The target, a DUF1795 domain-containing protein from Burkholderiaceae: MQQARYYTNEAAFTLPDDSYVDSSFNVIRLPQLNANLVISRGALKDGETLESSLDEQMRRLADQVAELHYSAKQPVTIGPQQDVAGFEMQNRFMRGKEPVYQYQLAWLLPGTRTMMALSYTRATALTDTDAAHWSAIKASIDFRSATRG

The starting design, an 82-residue minibinder: SYREILFPALDAFFDEFDRTGGEGETDLAAFFERYFAEVDRRDDGPGAARRRALRREILEDVHRFPLPFAALAAAVRRQRLR

Modelled complex:
């Protein structure tokens, strides 16, 4: 049984078991941009790939909302060496009477079966300024794992 | 149905988030566990077993399917015109 270093924004501490499940969910409001940024985590089941899981995930979203339109998944790379594979897409849907416009990015944390999803969301159409913000966020992604070194 | 259970739970999460200005509970799975445990204790009418099964399915999905939950949770609530 190996210990694990666990990090939050506020602190780092050692967990007694590196097989823990992190179910944290981060909601970041960006009021000057009139946007929210959400980070969520999940686990791939045996037999799933990131791509097949994302196809099921979009089907489940489509079942739950009205007027869903989403782009085809675009393969991307992230990380400081641009070598971690992920997918991004744009979504538009109605949650009740509330319009939703989103960029989304999903990837596997290197060396794990943990999925990360990042959503940039506004209630109005995304502009070139939003695209620039999204690109900067994606370009800044770095990974803090024990194997980094 | 799944959405009839999911959407009120998400609304409850965001009501707490908005009330605390984002300083309170930020773990959606933990919030759903607490919220659904309370609902499970009070839900004893016809169809309660099916509703409990759906709540368990949502709890499993929040651990497997981060993208739709991020999508739904990121909806901008301050855009309401009321």
């Amino acid at each position: 049984m190996q210990q694990a270093r666990y990090y939050t924004n506020e602190a780092a501490f050692t967990l007694p078991d590196d097989s823990y499940v992190d179910s944290s969910f981060n909601v970041i409001r960006l009021p000057q941009l009139n946007a929210n940024l959400v980070i969520s985590r999940g686990a791939l089941k045996d037999g799933e790939t990131l791509e097949s899981s994302l196809d099921e995930q979009m089907r489940r979203l489509a079942d739950q909302v009205a007027e869903l339109h989403y782009s085809a998944k675009q393969p991307v790379t992230i990380g400081p060496q641009q070598d971690v594979a992920g997918f991004e897409m744009q979504n538009r849907f109605m949650r009740g009477k509330e319009p939703v416009y989103q960029y989304q990015l999903a990837w596997l944390l290197p060396g794990t079966r943990t999925m990360m999803a990042l959503s940039y969301t506004r209630a109005t159409a995304l502009t070139d300024t939003d695209a620039a913000h999204w690109s900067a966020i994606k370009a800044s992604i770095d990974f803090r794992s024990a194997t980094r070194g | 149905s799944y959405r009839e259970i999911l959407f009120p739970a998400l609304d409850a999460f965001f009501d707490e988030f908005d009330r605390t200005g984002g300083e309170g509970e930020t773990d959606l799975a933990a919030f759903f566990e607490r919220y659904f445990a309370e609902v499970d204790r009070r839900d004893d009418g016809p169809g309660a077993a099916r509703r409990r099964a759906l709540r368990r399915e949502i709890l499993e999905d929040v651990h497997r399917f981060p993208l739709p939950f991020a999508a739904l949770a990121a909806a901008v609530r301050r855009q309401r015109l009321r």

The site comprised a target helix running from Ser53 to Gln64, neighbouring strands bearing Asn36, Val38, Ser40 and Ala117, and a loop carrying Phe25. The binder laid its fourth helix against the helix and strands, while its first helix reached target Gln64 and Phe25. All structures and binding outcomes described here were predicted by computer, and none was measured.

The first design carried P68Y+R80K. Binder Pro68 had rested against target Gln57 and Leu61, and Arg80 had formed a salt bridge with target Glu98. Predicted affinity rose sharply, making this the running best. Tyr68 kept the proline's partners, reached target Arg60 and Gln64, and hydrogen-bonded through its backbone to Gln57, whereas Lys80 made no lasting contact. Fuller coverage of the target helix probably explained the gain, although neither substitution was tested alone.

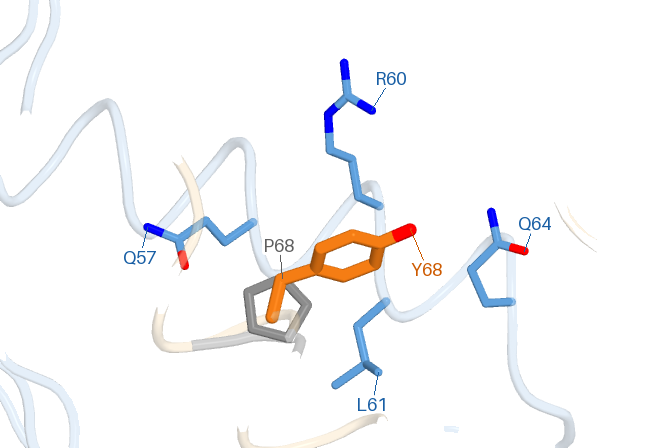
P68Y beside target Gln57, Arg60, Leu61 and Gln64, with the old side chain gray, the new one orange and target residues blue. Here and below, any dashes link polar atoms that lie close in one sampled model; only those that persist from model to model count as bonds in the text.

F13R+L28P replaced two hydrophobic binder residues that lay against target Phe25. Predicted binding was greatly reduced. Both replacements still touched Phe25, but its backbone hydrogen bond with binder Thr26 disappeared. Proline may have distorted the adjoining loop, and arginine may have suited the nonpolar patch poorly.

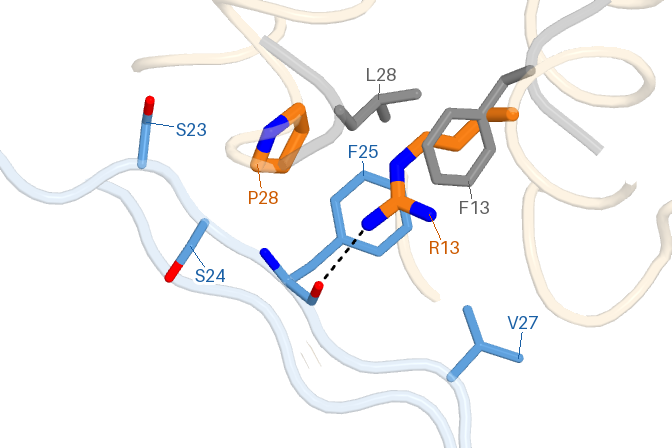
L28P and F13R near target Ser23, Ser24, Phe25 and Val27.

In T26Q+D27H+P66E, the original residues had hydrogen-bonded to target Phe25, Ser23 and Ser40, respectively, and the proline had also nestled against target Met115 and Ala117. Predicted affinity fell steeply, and the binder could not be placed reliably. Burying a charge in the proline's position was one plausible cause.

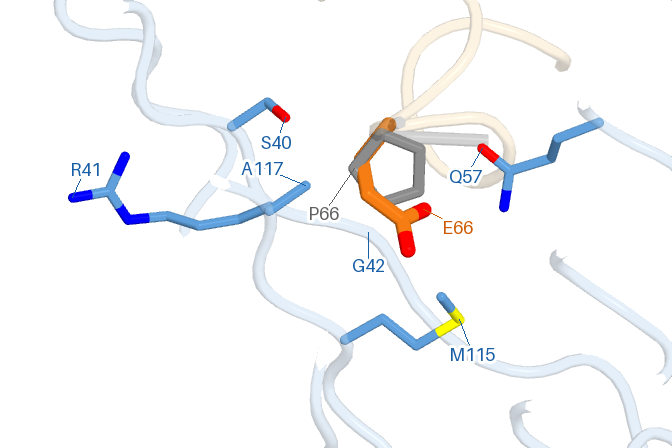
P66E among target Ser40, Gly42, Met115 and Ala117.

P66F+L81F changed the same proline along with binder Leu81, which only grazed target Arg29. Predicted affinity was far lower. Phe66 retained the proline's partners and added target Gln57 and Met116, while Phe81 stayed peripheral. The added contacts may not have compensated for losing proline's rigidity at the start of the fourth helix.

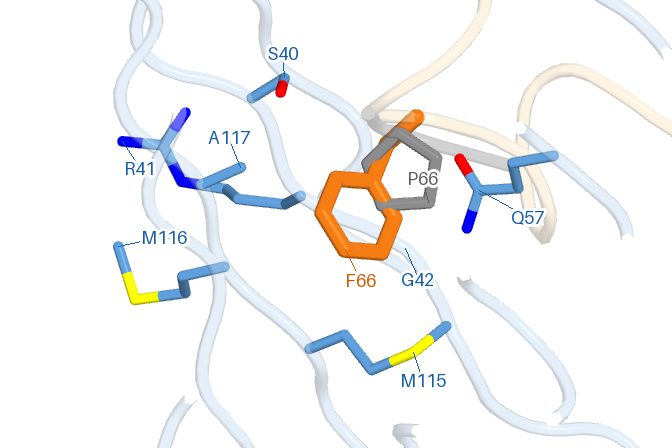
P66F with target Ser40, Gln57, Met115, Met116 and Ala117.

Next came R64I+A71H. Binder Arg64 had paired with target Glu48, and Ala71 had touched target Leu61 while its backbone bonded to target Gln102. The pair greatly reduced predicted binding and left the complex uncertain. Isoleucine could not preserve the salt bridge, and histidine may have been too large for the alanine's space.

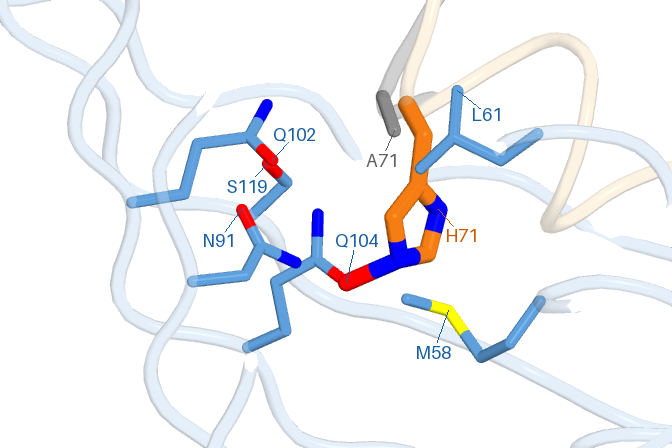
A71H among target Met58, Leu61, Gln102 and Gln104.

F7N+K80D altered binder Phe7, which leaned on target Gln64, and the unengaged Lys80. Predicted affinity fell. Asn7 hydrogen-bonded to target Gln64 and Arg95, but binder Tyr2 lost its contact with Gln64, and Asp80 found no partner. The new polar bonds may have been a poor exchange for aromatic packing.

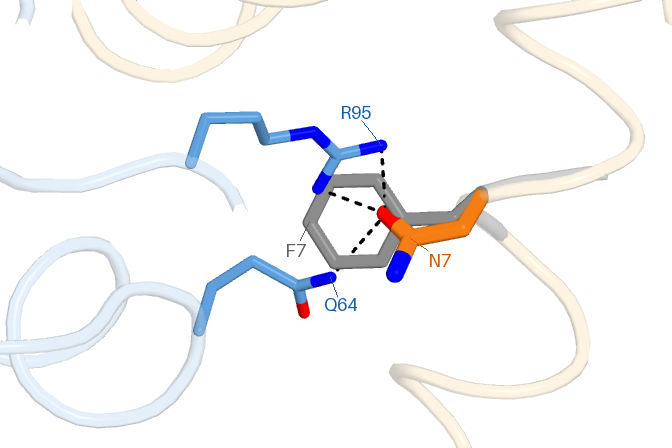
F7N beside target Gln64 and Arg95.

A74M+V76L enlarged binder Ala74, which contacted target Thr121, and Val76, which brushed target Arg95. Predicted binding was reduced. Met74 reached additionally to target Asn36 and Val38, while Leu76 remained marginal. The contacts did not explain the decline, though methionine may have crowded the strands.

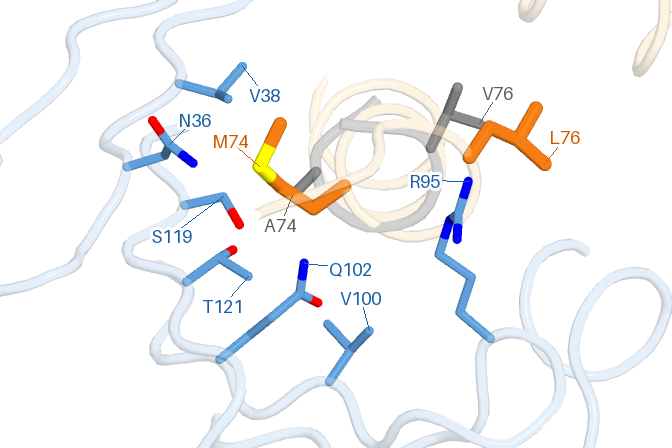
A74M and V76L with target Asn36, Val38, Arg95 and Thr121.

F13P+R64K+V76E involved the binder's Phe13 contact with target Phe25, its Arg64 salt bridge to target Glu48, and its light Val76 contact with target Arg95. Predicted affinity dropped sharply. No dependable binding arrangement emerged, so the cause was unclear, but a proline within the first helix could have disrupted the fold.

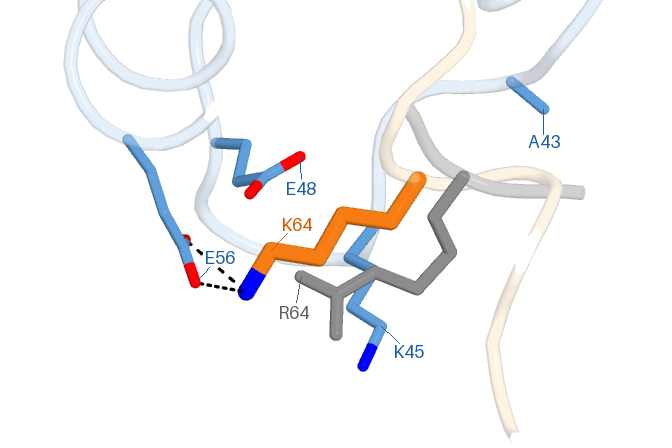
R64K near target Ala43, Lys45, Glu48 and Glu56.

Before F65Y+A73V+R78Q, binder Phe65 lay along target Glu56, Gln57 and Arg60, Ala73 touched target Phe25, and Arg78 had no regular partner. Predicted binding improved, and this design became the running best. Tyr65 kept the same neighbours, and Val73 added target Val38. Gln78 hydrogen-bonded to target Asn36 and the backbone of Asn34, and rested against target Arg122 and Ala123. An amide plausibly suited this polar patch better than a positive charge near Arg122, though this design alone could not assign the credit.

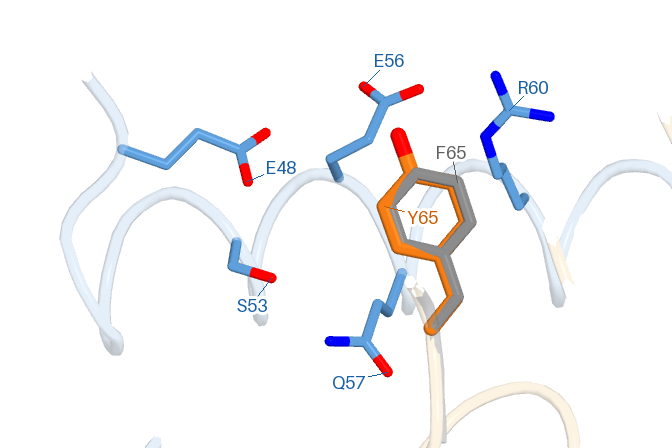
F65Y alongside target Glu56, Gln57 and Arg60.

E25D+Q79S shortened two side chains of the new running best. Glu25 had hydrogen-bonded to target Ser24, and Gln79 to target Arg95 and Glu98. Predicted affinity was lower. Asp25 lost touch with the target, and Ser79 kept only a bond to Arg95, suggesting that reach mattered at one or both positions.

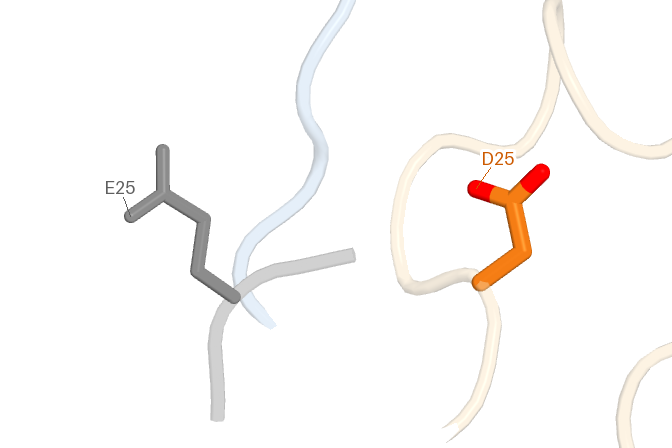
E25D, with the old binder laid onto the new pose and no target residue close enough to draw.

In E23L+A70L+L72F, binder Glu23 had skimmed the target around Val27, Ala70 had lightly met target Val38 and Ser40 among others, and Leu72 had contacted target Leu61. A large fall in predicted affinity followed. Leu23 was disengaged, Leu70 pressed into the strands, and Phe72 extended to target Gln64 and Val65. Binder Phe7 and Phe17 each lost a contact, so the extra bulk may have shifted the binder's seating.

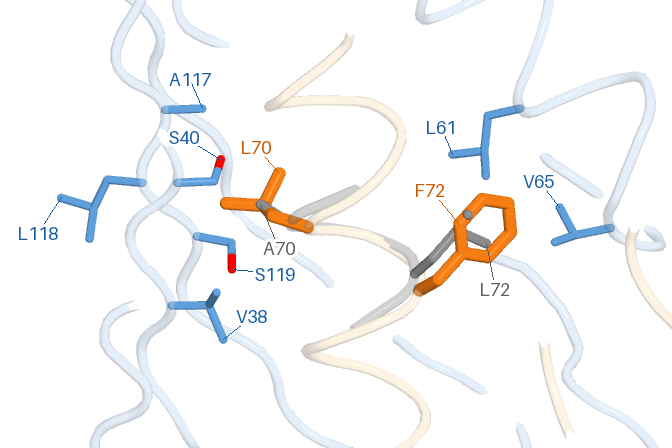
A70L and L72F among target Val38, Ser40, Leu61, Val65 and Ser119.

F7Y+F17L changed binder Phe7, which touched target Gln64 and Arg95, and Phe17, which touched target Val27. This reduced predicted binding. Tyr7 bonded to the Gln64 backbone but left Arg95, and Leu17 no longer reached Val27. Either loss of packing could have outweighed the new bond.

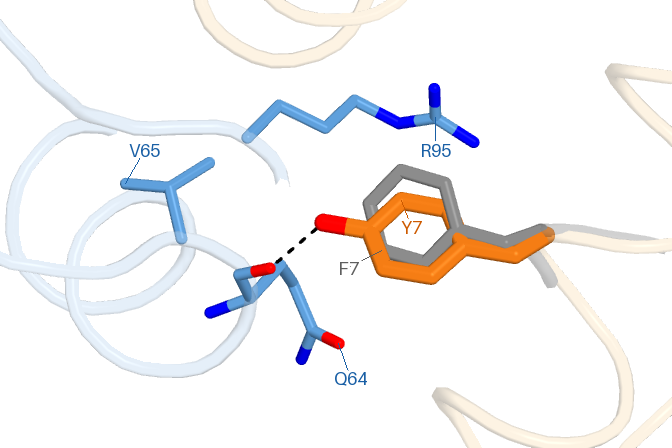
F7Y near target Gln64, Val65 and Arg95.

F7Y+G24A paired the same tyrosine with a substitution at binder Gly24, whose backbone had bonded to that of target Val27. Predicted affinity again fell. Tyr7 bonded to target Gln64 and stayed against Arg95, but Ala24 lost the backbone pairing, perhaps because the loop needed glycine's flexibility. Tyrosine's own effect remained unresolved.

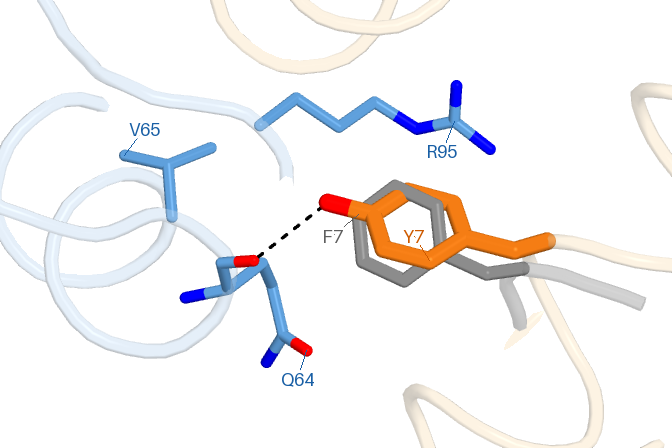
F7Y in this design, with target Gln64, Val65 and Arg95.

Y65F+V73A restored two starting residues. Binder Tyr65 had lain along target Glu56, Gln57 and Arg60, and Val73 against target Phe25 and Val38. Predicted affinity was higher, and the design became the running best. Phe65 held the same partners and Ala73 gave up Val38, while binder Phe13, Phe14 and Pro66 regained target Phe25, Val27 and Ala117, respectively. The smaller pair probably allowed better seating. Only R78Q now separated this design from the P68Y+R80K design, which singled out Gln78 as beneficial.

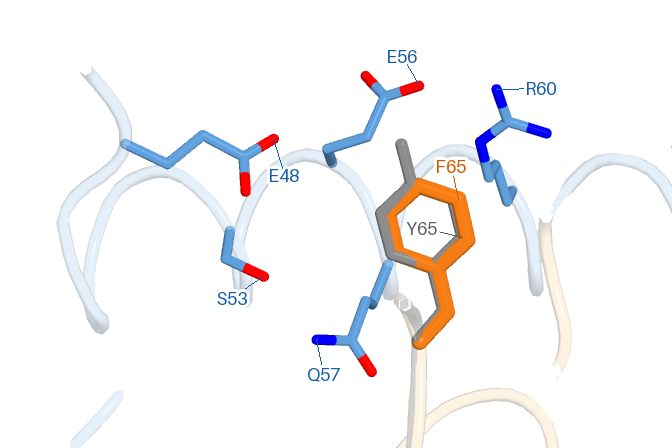
Y65F alongside target Glu56, Gln57 and Arg60.

F14L+P66T replaced binder Phe14, which met target Val27, and Pro66, seated by target Ser40 and Met115. Predicted binding was much reduced. Leu14 retained its contact, and Thr66 added hydrogen bonds to target Gly42 and Gln57. As with phenylalanine at position 66, the loss of proline's backbone constraint seemed a likelier cause than a shortage of contacts.

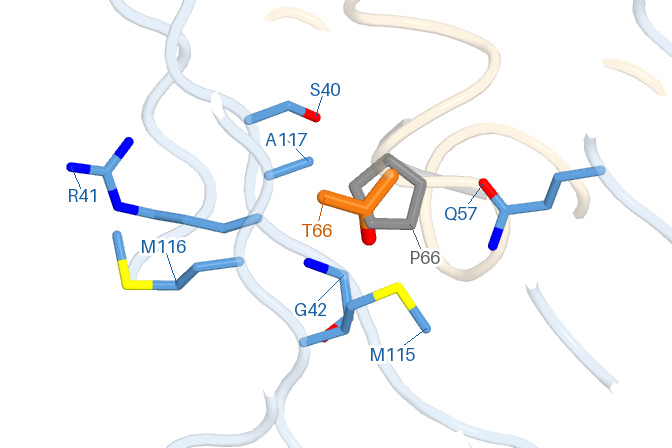
P66T among target Ser40, Gly42, Gln57 and Met115.

R77N+R82W exchanged binder Arg77, which touched target Val27, and the terminal Arg82, loosely adjacent to target Glu98 and Ala123. Predicted binding was essentially unchanged, and the running best was retained. Asn77 bonded to target Arg29 and touched Asn36, while Trp82 met target Asn34. These outer positions apparently tolerated quite different chemistry.

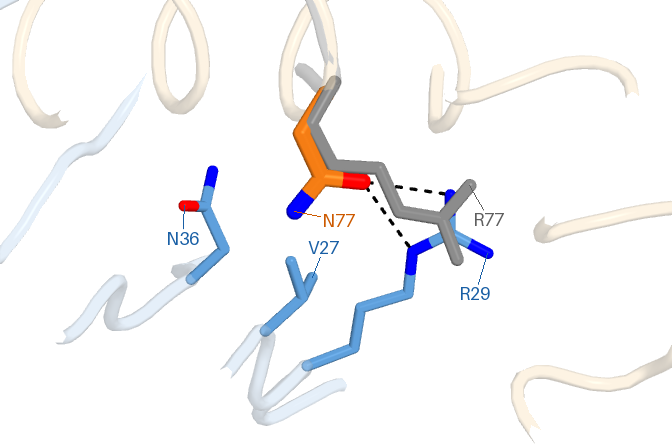
R77N near target Val27, Arg29 and Asn36.

In F65I+A75S, binder Phe65 had covered target Glu56, Gln57 and Arg60, and Ala75 had faced target Phe93 and Val100. Predicted affinity fell markedly. Ile65 lost Glu56, Ser75 left its nonpolar partners for target Arg95, and binder Arg64 lost its salt bridge. A branched side chain probably replaced the flat ring poorly, and a hydroxyl may have been unwelcome in the hydrophobic patch.

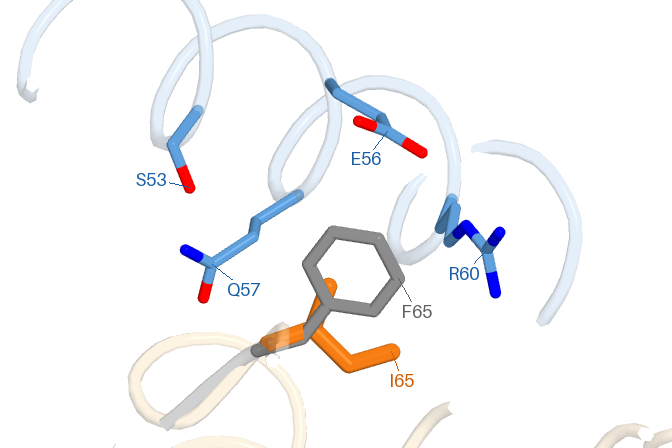
F65I beside target Ser53, Glu56, Gln57 and Arg60.

F65W+R77P changed that same phenylalanine and binder Arg77, the neighbour of target Val27. Predicted affinity was much lower. Trp65 preserved the ring's contacts, but Pro77 only grazed target Glu98, and binder Phe13 and Thr26 lost their packing and backbone bond, respectively, with target Phe25. Proline may have bent the fourth helix, although a cost from the larger ring could not be excluded.

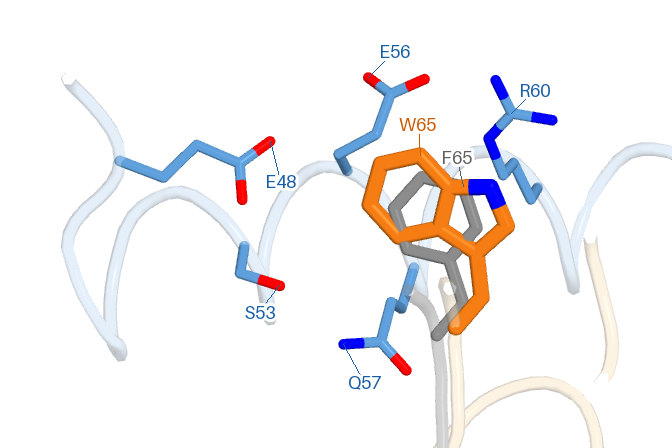
F65W beside target Glu48, Glu56, Gln57 and Arg60.

The best design overall was the one produced by Y65F+V73A. It differed from the start by P68Y+R78Q+R80K and had a confidently modelled interface with far higher predicted affinity.

Its sequence: SYREILFPALDAFFDEFDRTGGEGETDLAAFFERYFAEVDRRDDGPGAARRRALRREILEDVHRFPLYFAALAAAVRQQKLR

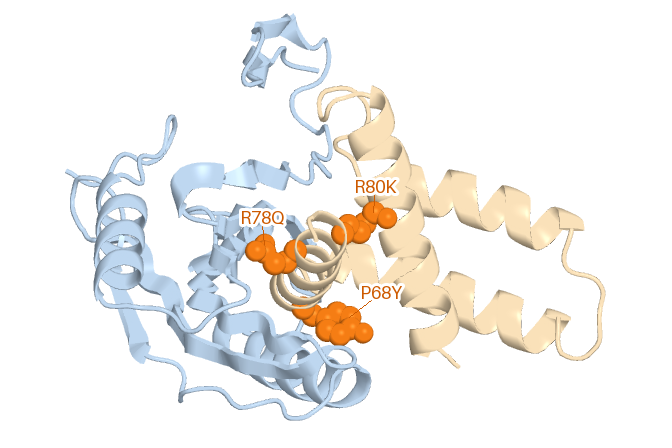
The final complex, with the target pale blue, the binder pale orange and the side chains that differ from the start as orange spheres.

The predictions favored an interface carried by the binder's fourth helix and the residues just before it. Phe65 and Tyr68 laid aromatic rings along the target helix, Pro66 sat on the strands, and Leu67, never varied, lay against target Leu54 and Met89. Gln78, the most clearly isolated gain, supplied an amide for target Asn34 and Asn36. The best design kept alanines at 70, 71 and 73 to 75, where space appeared limited, and long polar side chains at 64 and 79. Binder phenylalanines 7, 13, 14 and 17 and the backbone of the loop around Gly24 and Thr26 provided flanking support.

Because substitutions came in groups, the warnings were less certain for any single position. The predictions disfavored designs that replaced Pro66, introduced prolines into helices, enlarged the alanines facing the target, or traded aromatic packing for additional hydrogen bonds.